Mutating a nanobody against a Rid family hydrolase

The target is a Rid family detoxifying hydrolase from Dasania: MKVFLFITLMLTAASTMLQAQTTGQNASLPQVEYVAAQGLPFSDVVQVGNMLYLSGQIGYDNKLDGLVAGGITAETQQAMENIKQLLIARGSSMDKIIRCTVMLADMSDFAKMNSIYVSFFDKHYPARSTFGVNGLALDAKVEIECSATL

The starting binder is a nanobody (VHH): QVQLVESGGGLVQAGGSLRLSCAASESLSSIDVMGWFRQAPGPEREFVATIDLRDGDTYYRNSVKGRFTISRDNAKNTVYLQMNNMKPEDTAVYYCAAFIVVMIGSDPGAVYWGQGTQVTVSS

Predicted structure:
Amino acid sequence: MKVFLFITLMLTAASTMLQAQTTGQNASLPQVEYVAAQGLPFSDVVQVGNMLYLSGQIGYDNKLDGLVAGGITAETQQAMENIKQLLIARGSSMDKIIRCTVMLADMSDFAKMNSIYVSFFDKHYPARSTFGVNGLALDAKVEIECSATL
Amino acid sequence: QVQLVESGGGLVQAGGSLRLSCAASESLSSIDVMGWFRQAPGPEREFVATIDLRDGDTYYRNSVKGRFTISRDNAKNTVYLQMNNMKPEDTAVYYCAAFIVVMIGSDPGAVYWGQGTQVTVSS
């Protein structure tokens, strides 16, 4: 008799908890997660539901604690690698990128930038805007901001 | 609009040399950058070497510096990749590409690819 009461109570509690869980997960508001750049006034990544929004990346190498040498070509290589590592850390990949914005300190660098940029995509190119700016942090030659799905 | 024809691929022993050629259907003066890219069986195409045809500036992947040289012949509308001291890890399909900037809208870059040429380095 005591064993039958325990089994019935456990089955009803489990059913109630499952209904509460499914009712409590409302899909009207996407979940937002901020992946902080510790000590800095921006996030490395903000996740909104299935979407990843990355902060712009310059050719900065943490191992060097500075911009890579080698000009626009090397800086583009490093900026794209930085984007790749941020996506991998979130369980995404370069083929999940849907849009990039490319900012150039000098528009004459467009073709050199583009010659490196294309090597990071295999099947699809994302939507893209490219334009010139009068300056970038650390006197960088390029900054690239991408968004991706999971 | 720009057609690229690669030649010079083939089989070479480790330590050997090979020269790839990429003939463009248009004057090199109408192209901003040309380069060589390669794809082994694996995840992604990688750049090998580029040349800015406006000023002659060159850039090399670190693993090929000192072994590979990109050059051009404007009279023949051709870009070359001289590959010396070749290693088995250089085995790939090599693609030539041409980059032309057309300032239209938000995506001004035109890229044209060759069909690729196989390079195999035997140990």

Residues are numbered sequentially along each chain, not by an antibody scheme. None of these nanobodies has been made or assayed; all structures and outcomes are computed.

The site is mostly helical, comprising target Thr73, Ala74 and residues between Met107 and Tyr125. At the start, the binder's CDR2 loop surrounds target Lys112 with Asp52, Asp55 and Asp57, while CDR1 covers target Ala111 and CDR3 reaches target Phe110. Binder framework residues Phe37, Phe47 and Trp113 lie against target Ser115, Ile116, Val118 and Ser119. Each design mutates the parent sequence, meaning the best one so far.

Design 1. Val101Gln and Val102Tyr alter CDR3, where Val101 rests on target Phe110 and Val102 has no lasting contact. Predicted affinity is higher, and both mutations are kept. Gln101 hydrogen-bonds to the backbone of target Met107, Phe110 and Ala111, and Tyr102 lies against Phe110. Together these gains probably outweigh the loss of binder Asp32's contact with target Ala111 and binder Asp107's salt bridge to target Arg128.

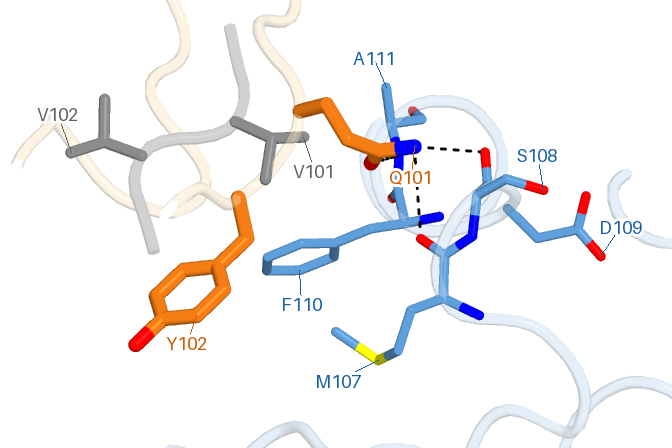
Val101Gln and Val102Tyr beside target Met107 through Ala111, with old side chains gray, new ones orange and target residues blue. Only one of the repeated predictions is pictured each time, with dashes for its possible hydrogen bonds; the text follows the consensus of the predictions, so the two can differ.

Design 2. Tyr59Arg replaces a CDR2 ring touching target Thr73, Ala74 and Ile116, and Tyr102Pro replaces the ring on target Phe110. Predicted affinity is much lower, so the parent sequence stands. Pro102 still meets Phe110, but Arg59 keeps only Thr73, and binder Phe47 also loses Ile116. A flexible, charged chain may cover this patch poorly, and proline may strain CDR3.

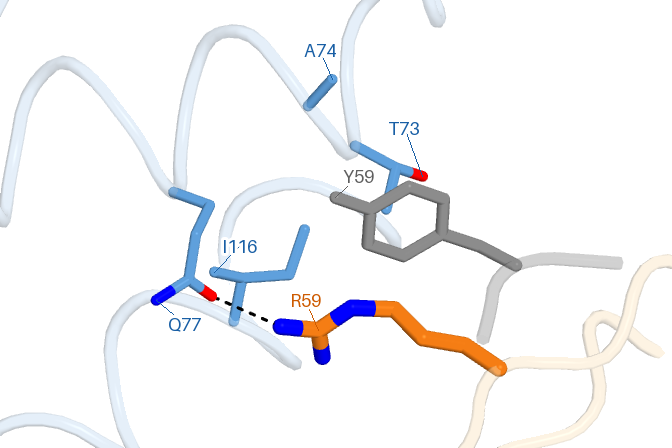
Tyr59Arg with target Thr73, Ala74, Gln77 and Ile116.

Design 3. Val33Ala shortens a CDR1 residue lying against target Ala111 and Lys112, while Tyr59Phe removes the hydroxyl from the ring on target Thr73, Ala74 and Ile116. The pair gives much lower predicted affinity and is dropped. Phe59 keeps those neighbors, whereas Ala33 loses Lys112. Reduced packing is a plausible cause, though the missing hydroxyl may also matter.

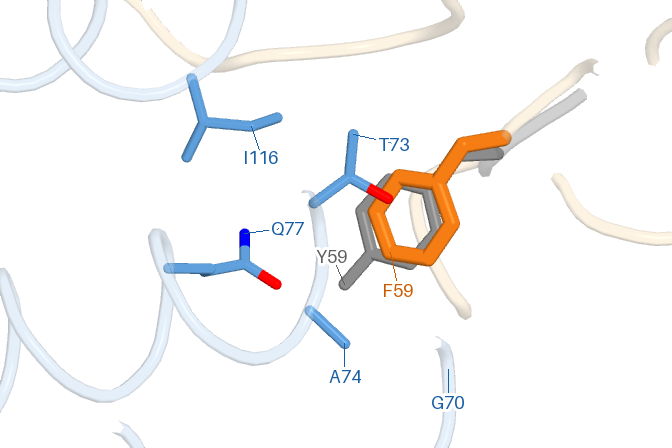
Tyr59Phe with target Gly70, Thr73, Ala74, Gln77 and Ile116.

Design 4. Val33Thr puts a polar group beside target Ala111 and Lys112, and Gly109Phe replaces a CDR3 glycine whose backbone hydrogen-bonds to target Asn114. Predicted affinity is lower, and neither is retained. Phe109 reaches target Phe110 and binder Asp32 regains Ala111, but the backbone bond disappears. Like alanine, Thr33 loses Lys112, suggesting that valine better suits the lysine's hydrocarbon stem.

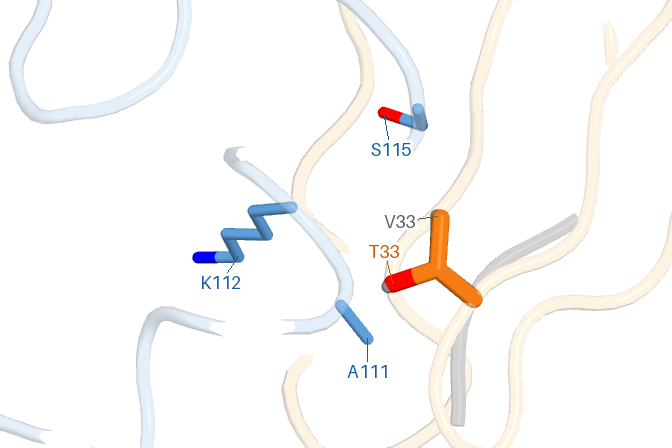
Val33Thr with target Ala111, Lys112 and Ser115.

Design 5. Arg54Pro changes a CDR2 residue that hydrogen-bonds to the backbone of target Ser108. Phe99Leu changes a CDR3 ring spanning target Ala111, Asn114, Ser115 and Val118. Predicted affinity is far lower, leaving the parent sequence in place. The complex cannot be modelled reliably, so its contacts are unknown. Proline cannot donate arginine's hydrogen bond and leucine offers less surface; either could contribute.

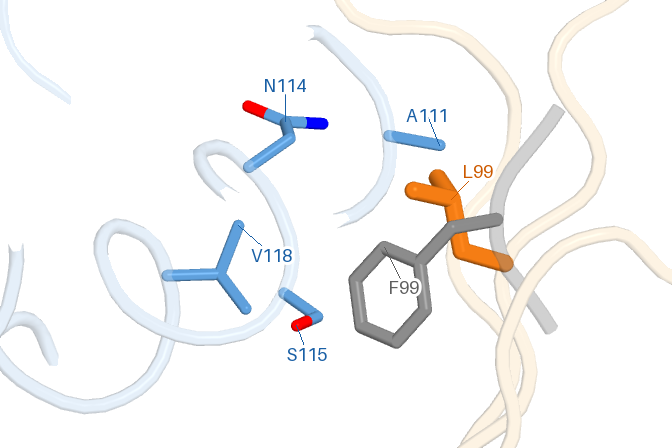
Phe99Leu with target Ala111, Asn114, Ser115 and Val118.

Design 6. Met34Val alters a CDR1 residue with no persistent target contact, and Thr50His a CDR2 residue that only grazes target Thr73 and Ser115. With higher predicted affinity, this becomes the parent sequence. His50 hydrogen-bonds to both and leans on target Lys112, although binder Tyr59 loses target Ile116. The longer imidazole side chain seems well suited to linking these hydroxyl-bearing residues. Val34 makes no steady contact but could help indirectly.

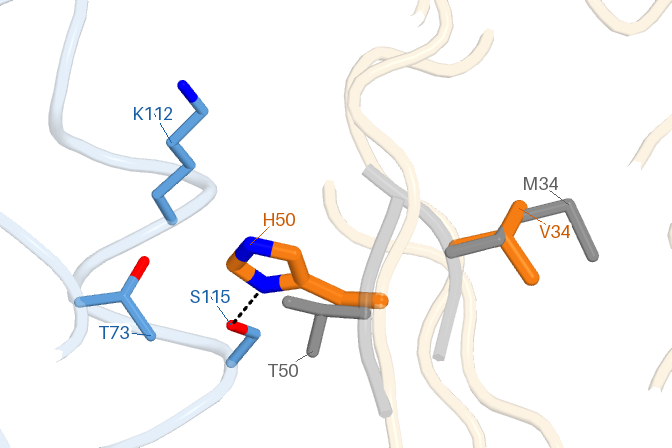
Thr50His and Met34Val with target Thr73, Lys112 and Ser115.

Design 7. Tyr59Val replaces a ring that now touches target Thr73 and Ala74 and hydrogen-bonds to target Gln77. Gly109Tyr enlarges a residue that brushes target Phe110 and Asn114. Affinity is predicted to be much lower, and both are discarded. Val59 retains only Thr73, and Tyr109 finds no stable partner. Valine is probably too short, and CDR3 may also need glycine's flexibility.

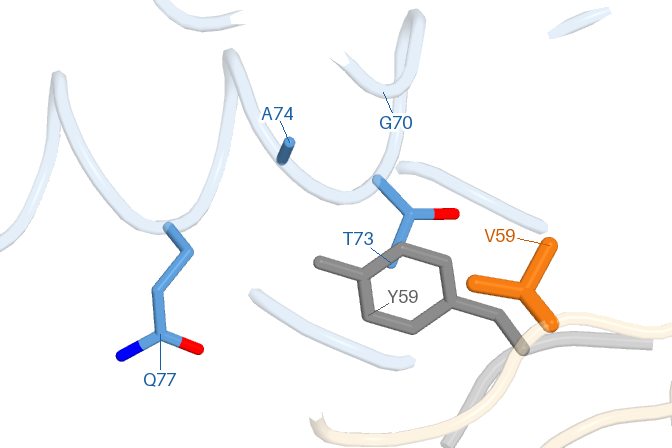
Tyr59Val with target Gly70, Thr73, Ala74 and Gln77.

Design 8. Phe99Gly removes the ring over target Ala111, Asn114, Ser115 and Val118, and Tyr102Glu puts a charge at a position with no steady contact in this parent sequence. The result is far lower predicted affinity, and neither carries forward. No trustworthy binding arrangement emerges, so contacts cannot explain it, though losing the whole side chain at 99 would plausibly leave a gap.

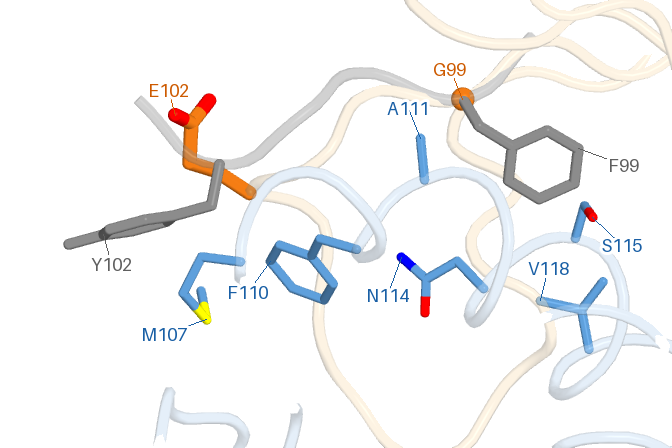
Phe99Gly and Tyr102Glu laid onto the parent sequence's pose, with target Met107, Phe110, Ala111, Asn114, Ser115 and Val118.

Design 9. Asp52Asn neutralizes a salt-bridge partner of target Lys112. It comes with Tyr102Val, at a position currently without lasting contact, and Gly109Asp, at the fringe of target Phe110 and Asn114. Predicted affinity is much lower, so the parent sequence stays. Asn52 still touches Lys112 without the salt bridge, and binder Arg54 loses its bond to target Ser108. Val102 meets Phe110, while Asp109 has no steady partner. The lost charge pairing is a likely contributor, but is not isolated.

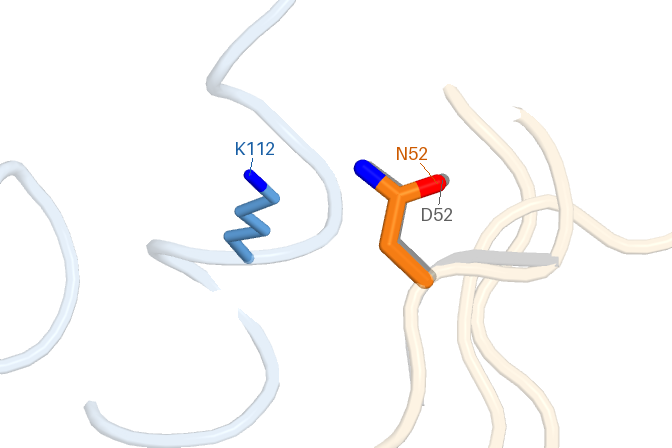
Asp52Asn with target Lys112.

Design 10. Ser30Asn in CDR1 joins Ile100Val and Met103Asn in CDR3; none of the old residues consistently touches the target. Predicted affinity comes out higher, and all three enter the parent sequence. Val100 just skims target Phe110 and Ala111, and neither asparagine engages the target. Binder Gln101 loses its bond to target Met107 and its packing against Phe110. The contacts do not explain this gain.

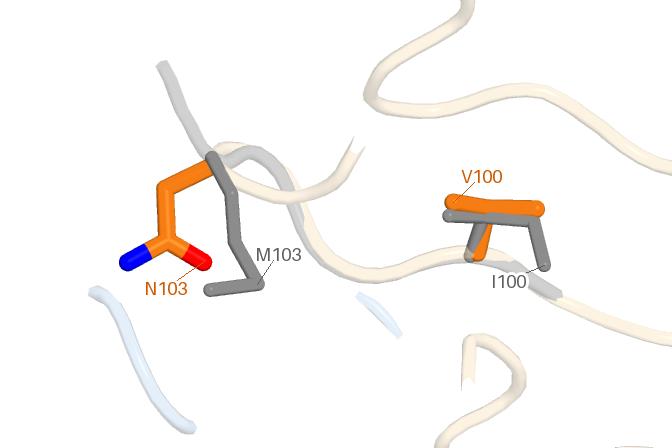
Ile100Val and Met103Asn, with no target residue near enough to draw.

Design 11. His50Thr, Val100Ile and Gln101Val restore starting residues. In the parent sequence, His50 bonds to target Thr73 and Ser115, Val100 skims target Phe110 and Ala111, and Gln101 bonds to the backbone of target Ser108. Predicted affinity is lower, and the reversions are dropped. Those hydrogen bonds vanish, and binder Tyr102 loses its current contacts with target Met107 and Phe110. The gains apparently fail to compensate, among them Val101 against Phe110 and Ala111, and binder Asp107 with target Arg128 and Thr130.

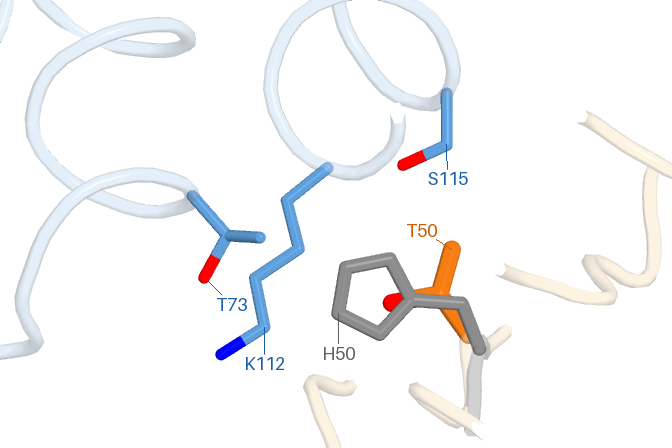
His50Thr with target Thr73, Lys112 and Ser115.

Design 12. Tyr59Phe trims the side chain on target Thr73 and Ala74, while Phe99Trp enlarges the one on target Ala111, Asn114, Ser115 and Val118. Much lower predicted affinity leaves the parent sequence unchanged. Both new rings keep the same neighbors, so the contacts offer no explanation. Tryptophan may simply fit the space less well.

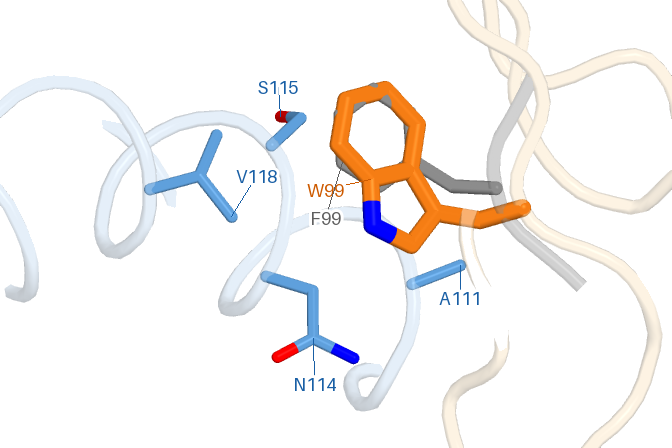
Phe99Trp with target Ala111, Asn114, Ser115 and Val118.

Design 13. His50Thr and Arg54Asn replace the hydrogen-bond partners of target Thr73, Ser115 and Ser108, and Tyr102Phe alters the ring on target Met107 and Phe110. The combination has lower predicted affinity and is set aside. Phe102 keeps its contacts, but Thr50 makes only glancing ones and Asn54 none that last. The missing bonds probably outweigh new links from binder Gln39, Asp55 and Tyr59 to target Asp122, Lys112 and Ile116, respectively.

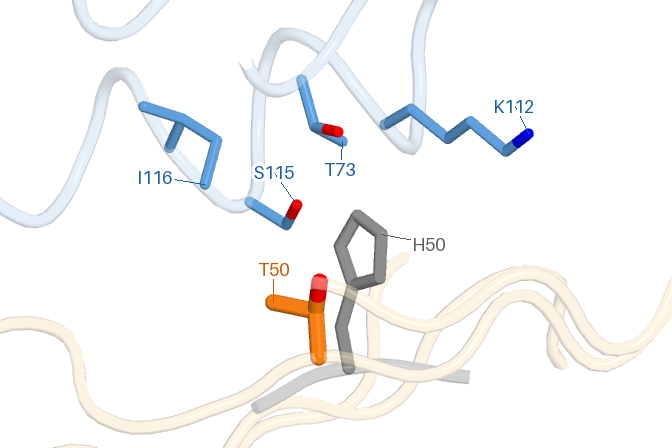
His50Thr with target Thr73, Lys112, Ser115 and Ile116.

Design 14. Tyr59Phe, beside target Thr73 and Ala74, is paired with Phe99Leu, over target Ala111, Asn114, Ser115 and Val118. Predicted affinity is lower, and the parent sequence holds. Phe59 adds target Gly70, but Leu99 loses Ala111 and Val118, suggesting it cannot span this stretch of helix. Design 12 differs only at position 99, so alongside Phe59, leucine is predicted to cost less than tryptophan.

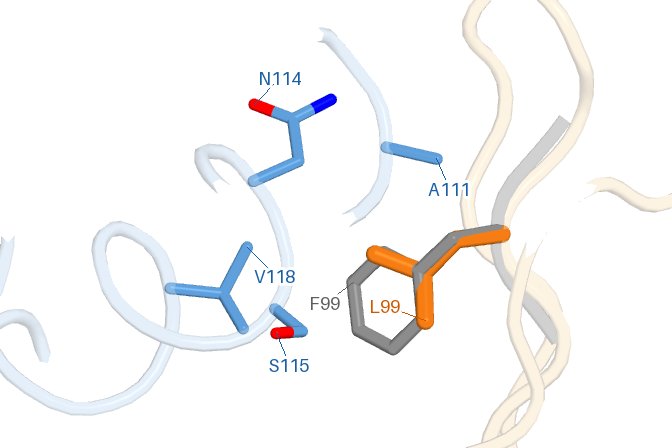
Phe99Leu beside target Ala111, Asn114, Ser115 and Val118.

Design 15. Tyr59Ala removes the ring on target Thr73 and Ala74, and Phe99Tyr adds a hydroxyl to the ring on target Ala111, Asn114, Ser115 and Val118. Predicted affinity is far lower, and neither mutation is kept. The binder's placement is too uncertain to assign contacts. Lost packing at 59, an awkwardly buried hydroxyl at 99, or both could be responsible.

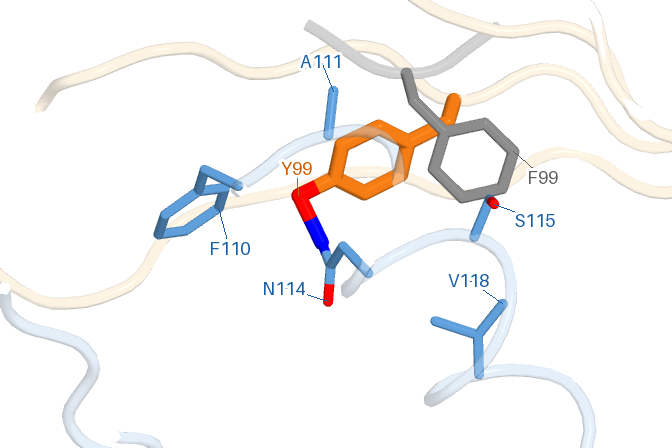
Phe99Tyr with target Phe110, Ala111, Asn114, Ser115 and Val118.

Design 16. Phe99Leu and Tyr102Leu exchange CDR3 rings for aliphatic chains, the first over target Ala111, Asn114, Ser115 and Val118, the second on target Met107 and Phe110. This gives much lower predicted affinity, and the parent sequence remains. Leu99 again loses Ala111 and Val118, and Leu102 disengages, although binder Gln101 regains Phe110 and binder Asp107 pairs with target Arg128. The steeper fall than in design 14 suggests that Tyr102 matters in this background.

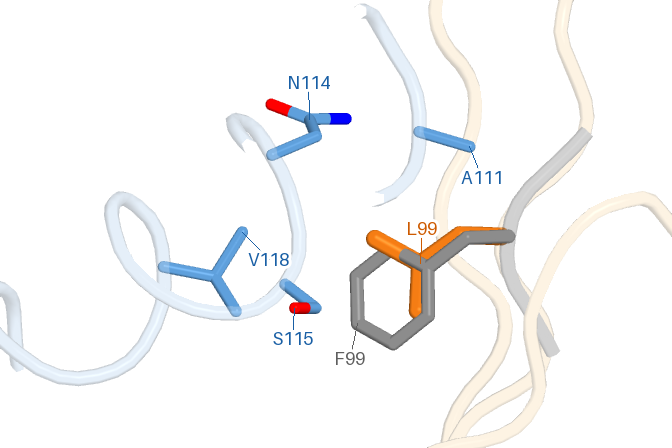
Phe99Leu shown with target Ala111, Asn114, Ser115 and Val118.

The best overall is design 10, with much higher predicted affinity than the start. It carries Ser30Asn, Met34Val, Thr50His, Ile100Val, Val101Gln, Val102Tyr and Met103Asn.

Its sequence is: QVQLVESGGGLVQAGGSLRLSCAASESLSNIDVVGWFRQAPGPEREFVAHIDLRDGDTYYRNSVKGRFTISRDNAKNTVYLQMNNMKPEDTAVYYCAAFVQYNIGSDPGAVYWGQGTQVTVSS

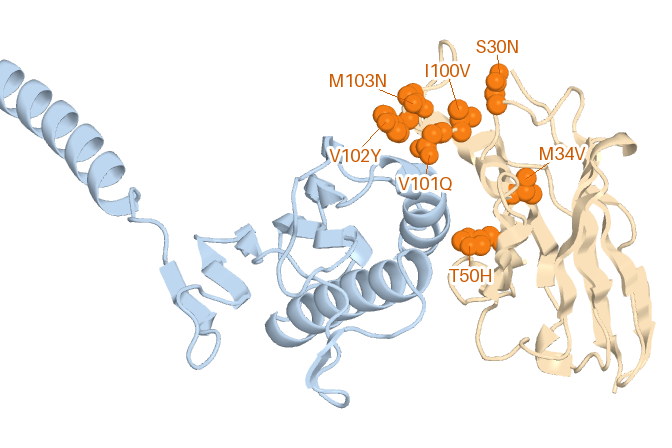
The whole final complex, with the target pale blue, the binder pale orange and side chains that differ from the start as orange spheres.

Every design combines mutations, so preferences at single positions are inferences. For packing, the predictions favor binder Phe99 across the target helix from Ala111 to Val118, Tyr59 on target Thr73 and Ala74, Val33 against target Ala111 and Lys112, and an aromatic residue such as Tyr102 beside target Met107 and Phe110. The binder's framework rings, Phe37, Phe47 and Trp113, complete this surface but are never varied.

For polar contacts, the predictions favor binder His50 linking target Thr73 and Ser115, acidic residues at binder positions 52 and 57 around target Lys112, and the donors Arg54 and Gln101 facing the backbone of target Ser108. They disfavor designs that resize or add a hydroxyl to binder Phe99, replace Tyr59 even with phenylalanine, make Val33 smaller or polar, neutralize Asp52, return His50 to threonine, or put a bulky or charged residue in place of Gly109.